# A nanobody against a TfoX N-terminal domain

The target, a TfoX N-terminal domain-containing protein from Bythopirellula, possibly just one domain of it: MFGGVCFMANGNMCVGAWKGSLVVRLARKKHDETQSETHVRPMDITGKVMRGWALVESAGIKSGSVLKSWVHRAAKFAELLPAK

The starting nanobody: EVQLQESGGGLVQAGGSLRLSCAASGRTFSTLVMGWFRQAPGKEREFVAEIFSLLDNSYYADSVKGRFTISRDNAKNTVYLQMNSLKPEDTAVYYCAALGIRTLKYSYWGQGTQVTVSS

The site combines a largely nonpolar strand surface around the target's Phe7, Val15 and Leu22 with a helix bearing Leu67, Lys68, Val71 and His72, and the Ile61–Ser63 loop leading into that helix. Numbering is sequential along each chain, with no antibody scheme. All structures and binding effects here are computed, not measured. Each variant is built on, and compared with, the best design so far, the incumbent.

## CDR2 and its neighbors

The first variant combines F52Y and Y59A. The binder's Phe52 rests on the target's Leu67 and Lys68, while Tyr59 lies along Lys62–Gly64 and hydrogen bonds to the Ile61 backbone. The pair is expected to reduce affinity sharply. No reliable complex emerges. Alanine gives up both ring and hydroxyl, and the hydroxyl added at 52 may be awkward beside a leucine, but the effects cannot be separated.

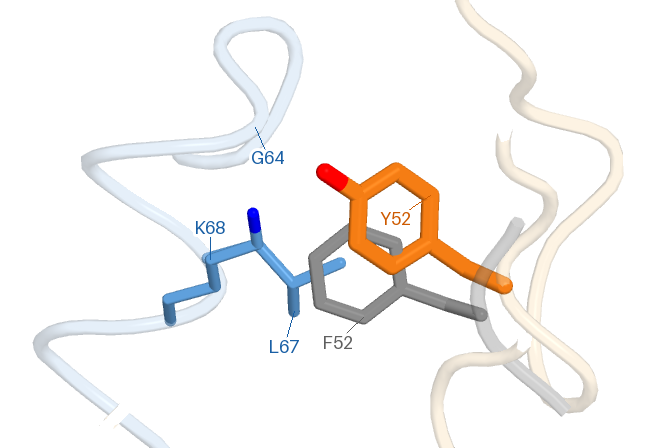
F52Y near the target's Gly64, Leu67 and Lys68, with the old side chain gray, the new one orange and target residues blue. In every panel, a dashed line is a polar contact in that particular model; a bond that most other predictions lack is treated as absent in the text.

L32F enlarges a CDR1 leucine that touches the target's Phe7 and Val71. Predicted affinity is essentially unchanged, and the starting design stays. The ring keeps the same partners, and the binder's Leu55 picks up Leu67. Extra bulk at 32 seems to fit without adding much.

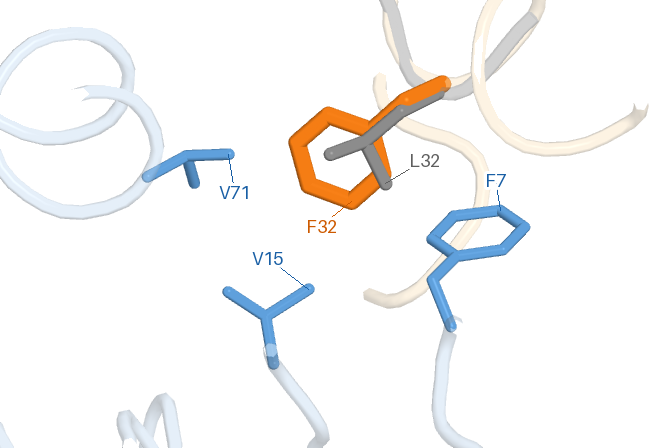
L32F with the target's Phe7, Val15 and Val71.

E50R comes with L55V. The binder's Glu50 forms a salt bridge with the target's Lys68, and Leu55 covers Ala17, Gly20 and Leu22. This variant underperforms badly in silico, with no dependable binding geometry. Arginine would face the lysine with a like charge, and valine has less reach toward the strands; either could be responsible.

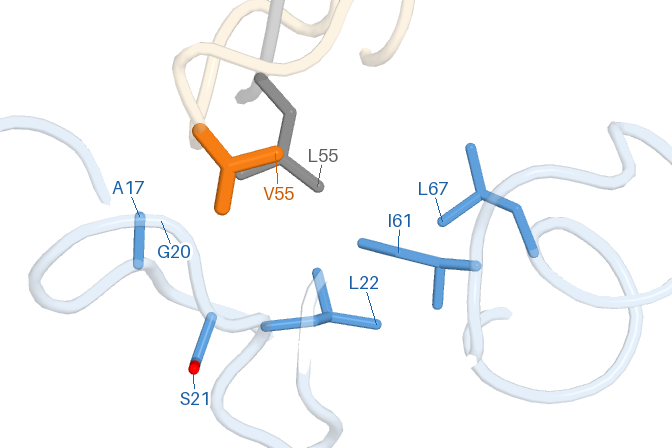
L55V among the target's Ala17, Gly20, Leu22 and Leu67.

Next are L54Y and N57D. The binder's Leu54 nestles against the target's Val5, Phe7, Val15 and Gly16; Asn57 touches Leu67 and hydrogen bonds to the Ile61 backbone. Together they are computed to be strongly unfavorable, and the binder cannot be placed with confidence. Tyrosine may be too large for the leucine's niche, while aspartate lacks asparagine's side-chain hydrogen bond donor.

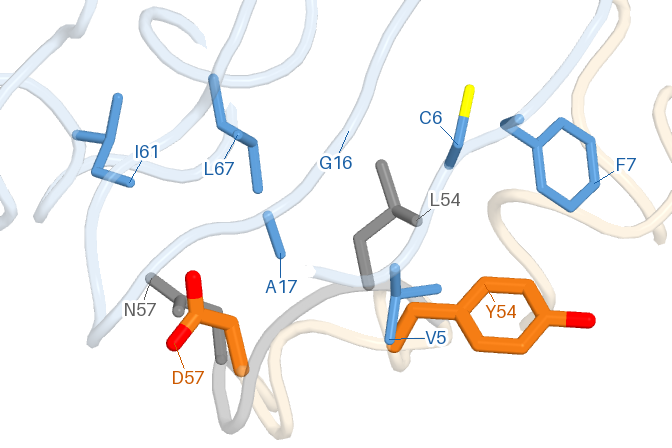
L54Y and N57D with the target's Val5, Phe7, Ile61 and Leu67.

F52W and Y59T revisit the binder's rings on the target's Leu67 and Lys68 and along its Ile61–Gly64 stretch. The variant comes out behind in the prediction, and its docking is uncertain. Threonine retains a hydroxyl but probably cannot reach as tyrosine does, and tryptophan may crowd the helix.

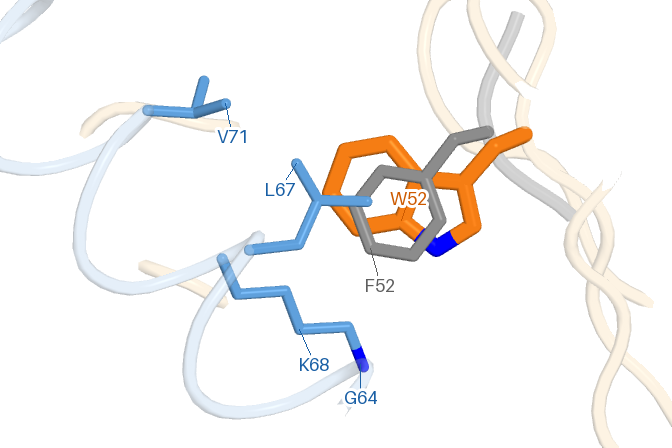
F52W beside the target's Gly64, Leu67, Lys68 and Val71.

S53N alters a serine touching the target's Phe7, and N57R replaces the asparagine bonded to its Ile61 backbone. The computed result is a draw, so neither is kept. Asn53 still meets Phe7. Arg57 preserves the Ile61 bond and adds hydrogen bonds to the target's Ser58, while the binder's Leu55 trades Gly20 for Leu67. Position 57 can evidently hold a longer donor, though more hydrogen bonds need not mean a better design.

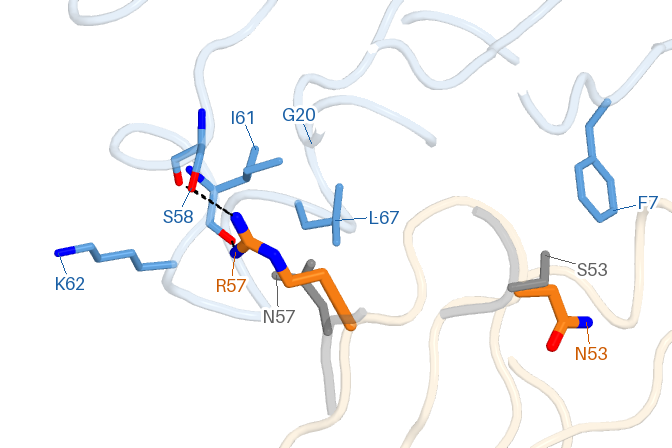
S53N and N57R with the target's Phe7, Ser58 and Ile61.

## CDR1, CDR3 and the strand surface

M34V and S107D change binder residues that make no lasting contact with the target. They are expected neither to help nor to hurt, and the incumbent stands. Both new residues stay clear of the interface, and although the binder's Ile101 loses its backbone hydrogen bond to the target's His72, little seems to depend on it.

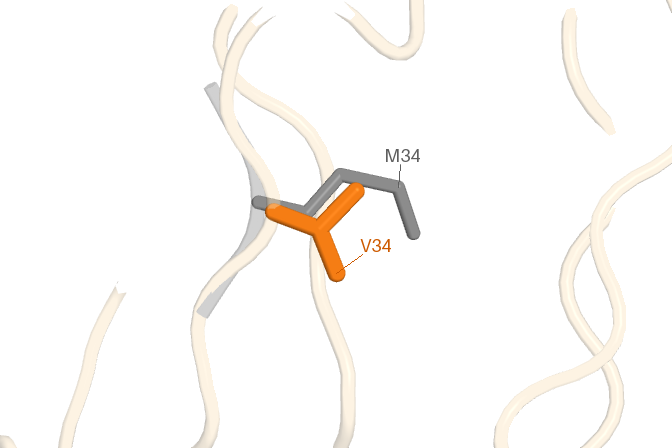
M34V, with no target residue near enough to draw.

In the variant with T28Q and I101F, the old threonine grazes the target's Phe7, and the isoleucine leans on Val71 with its backbone bonded to His72. It ties with the incumbent in silico and is set aside. Gln28 engages Phe7 more fully and Phe101 repeats the isoleucine's contacts, so larger side chains appear to buy little here.

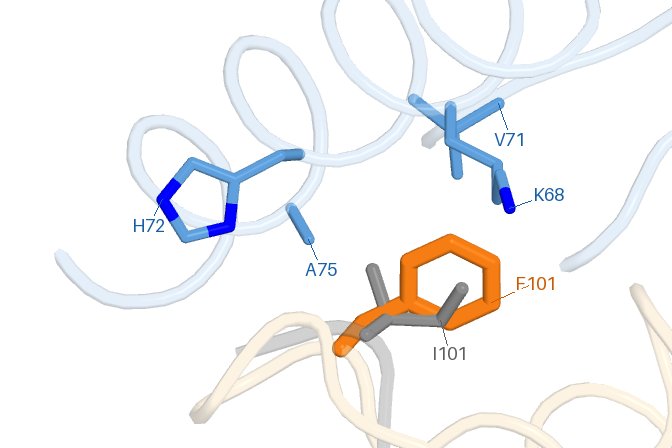
I101F by the target's Lys68, Val71, His72 and Ala75.

L54S and L99A shorten two binder leucines, one on the target's strand surface around Phe7 and the other against Lys68. The combination is expected to hurt binding. The model settles on no trustworthy arrangement, plausibly because both substitutions strip nonpolar surface from the interface.

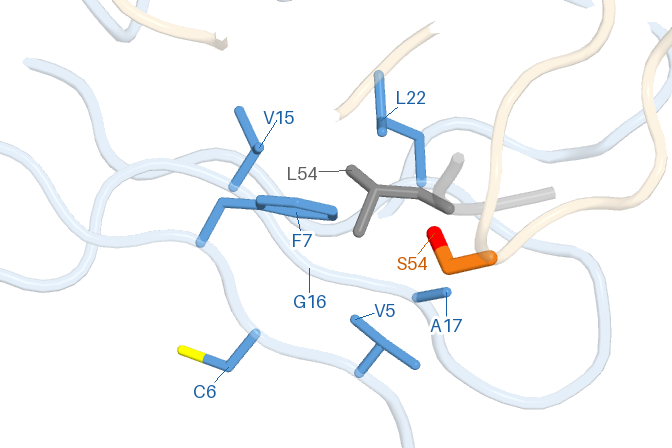
L54S over the target's Val5, Phe7, Val15 and Gly16.

F29S and S53L act on two binder residues that both touch the target's Phe7. This variant outperforms the starting design in silico and becomes the incumbent. Ser29 only brushes Phe7, while Leu53 meets the target's Phe2. CDR3 readjusts: Ile101 gains Phe7 but loses its His72 bond, Leu104 exchanges Lys68 for Val71, and Arg102 gives up a salt bridge with the target's Glu79. The gain may reflect better nonpolar seating overall, and neither substitution can claim it alone.

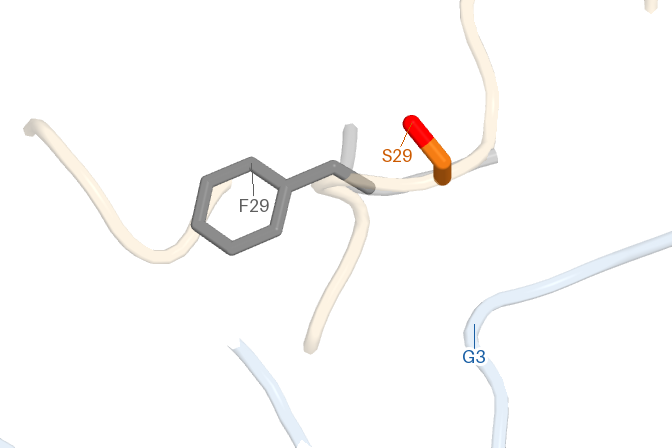
F29S near the target's Gly3, with the old binder laid onto the new pose.

## The helix and its flanks

N57A and Y59E are tried on this new background, where the binder's Asn57 touches the target's Leu67, and Tyr59 bonds to the Ile61 backbone while covering Lys62–Gly64 and Leu67. They are expected to reduce affinity greatly, and no credible complex is found. Glutamate offers neither a flat ring nor a donor, and alanine removes the neighboring amide, which probably leaves the target's loop poorly held.

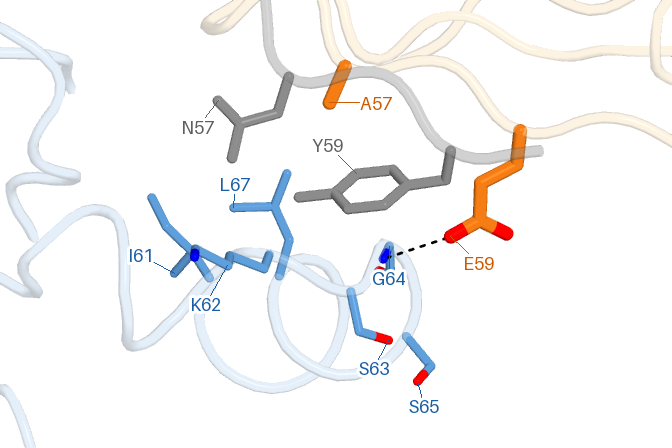
N57A and Y59E along the target's Ile61–Ser65 stretch and Leu67.

V33F, on its own, replaces a CDR1 valine that only just reaches the target's Lys68. It is expected to enhance affinity and is carried forward. Phe33 lies against both Leu67 and Lys68, even as the binder's Leu32 lets go of Val71, Leu99 of Lys68 and Ile101 of Phe7. Here the credit is unambiguous. The likely reason is that the ring spans a gap valine could not, covering the leucine and the lysine's aliphatic stem.

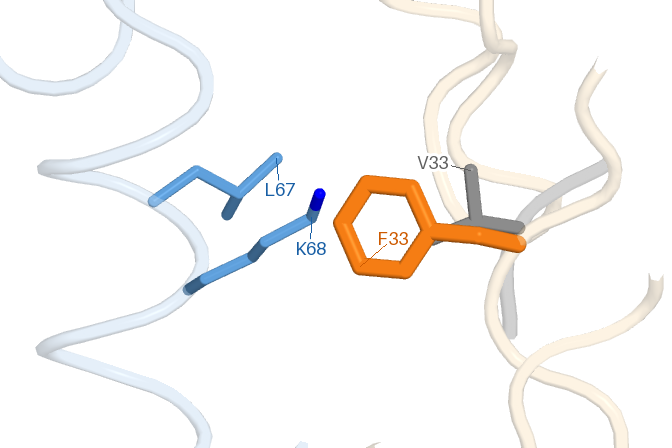
V33F with the target's Leu67 and Lys68.

T31I changes a threonine that skims the target's Phe7, and L53W a leucine that by now has no stable partner on the target. The pair is computed to be unfavorable and is dropped. Ile31 still only skims Phe7, and Trp53 finds no regular partner. The contacts do not explain the loss.

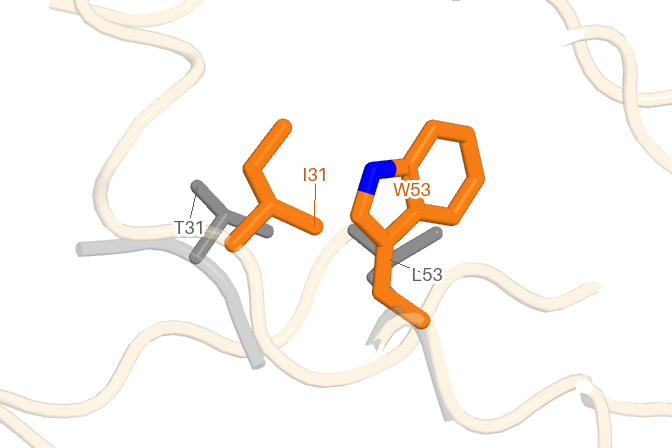
T31I and L53W, with no target residue close enough to show.

L32A trims the binder leucine on the target's Phe7, and L104M replaces the one on His72. The variant comes out ahead in the prediction and takes over as incumbent. Ala32 still touches Phe7, while Met104 extends across Lys68, Val71 and His72. The binder's Ile101 regains Phe7 and meets Val71, and Leu54 adds Cys6, though Tyr59 leaves Lys62. Flexible methionine may follow the helix better, and alanine may make room for its neighbors, but their shares are unknown.

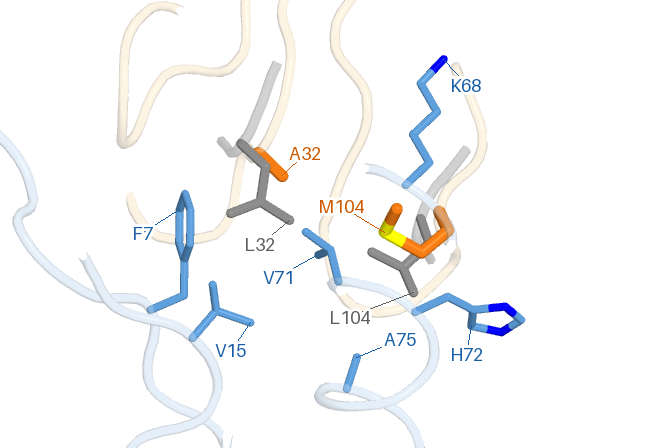
L32A and L104M with the target's Phe7, Lys68, Val71 and His72.

F33G removes the binder's ring from the target's Leu67 and Lys68, while Y106W enlarges a tyrosine at the fringe of Lys68. A large loss of affinity is predicted. Gly33 makes no sustained contact, and Trp106 remains peripheral. The binder's Phe52 and Leu99 now meet Lys68, but Phe52 loses Leu22 and Val71, and Ala32 loses Phe7. Given the V33F result, the missing ring is the likelier cause, perhaps compounded by glycine's flexibility.

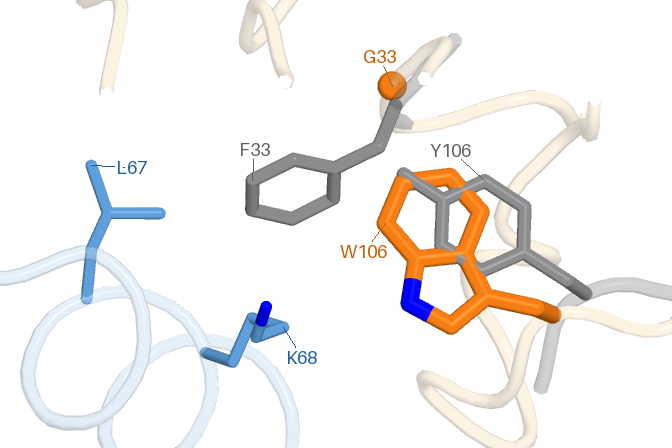
F33G and Y106W near the target's Leu67 and Lys68.

L54N and Y59R replace the binder leucine spread over the target's Val5–Phe7 and Val15–Ala17, and the tyrosine that bonds to Ile61 and touches Ser63, Gly64 and Leu67. The variant falls far behind in the prediction. The binder shifts position: Asn54 hydrogen bonds to the Val5 backbone but loses the Val15–Ala17 strand, and Arg59 ends up near the like-charged Lys68. A new hydrogen bond seems poor compensation for lost nonpolar contact and possible repulsion.

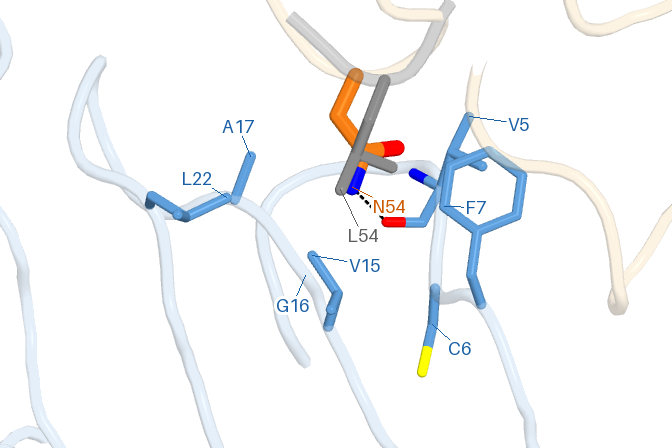
L54N with the target's Val5, Phe7, Val15 and Ala17.

F33S and M104L alter the binder's ring on the target's Leu67 and Lys68 and its methionine on Lys68, Val71 and His72. They are computed to be highly unfavorable, and the incumbent holds. Ser33 has no persistent contact, and Leu104 keeps Val71 and His72 but not Lys68. Both withdraw from the same lysine, which may explain the size of the drop.

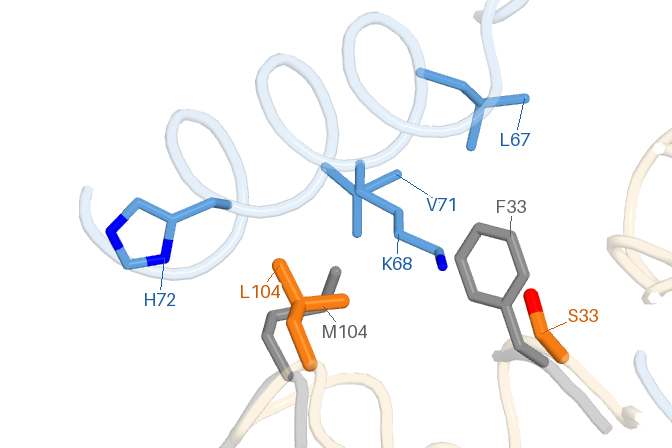
F33S and M104L against the target's Leu67, Lys68, Val71 and His72.

## The interface as a whole

The best design carries F29S, L32A, V33F, S53L and L104M. It far outperforms the starting nanobody in silico, and its interface is predicted with confidence.

Its sequence: EVQLQESGGGLVQAGGSLRLSCAASGRTSSTAFMGWFRQAPGKEREFVAEIFLLLDNSYYADSVKGRFTISRDNAKNTVYLQMNSLKPEDTAVYYCAALGIRTMKYSYWGQGTQVTVSS

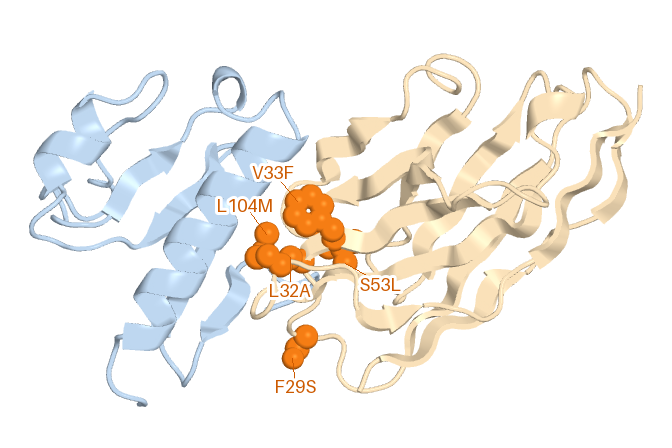
The final complex, with the target pale blue, the binder pale orange and side chains that differ from the start as orange spheres.

The predictions favor broad nonpolar cover of the target's helix. The clearest case is phenylalanine at binder position 33, on Leu67 and Lys68, the only gain traced to a single substitution. Around it, the best design has Met104 along Lys68, Val71 and His72, with Phe52 and Ile101 bridging Val71 and Phe7, and room for a small residue at 32.

Elsewhere, the predictions favor keeping leucines at 54 and 55 on the strands, glutamate at 50 opposite the target's Lys68, and tyrosine at 59 with a donor at 57 facing the Ile61 backbone. These preferences rest on paired substitutions and are less certain individually. They argue against small residues at 33, polar or bulky ones at 54, losing the ring at 59, and positive charge near Lys68. Added bulk at the margins and extra hydrogen bonds bring no computed gain.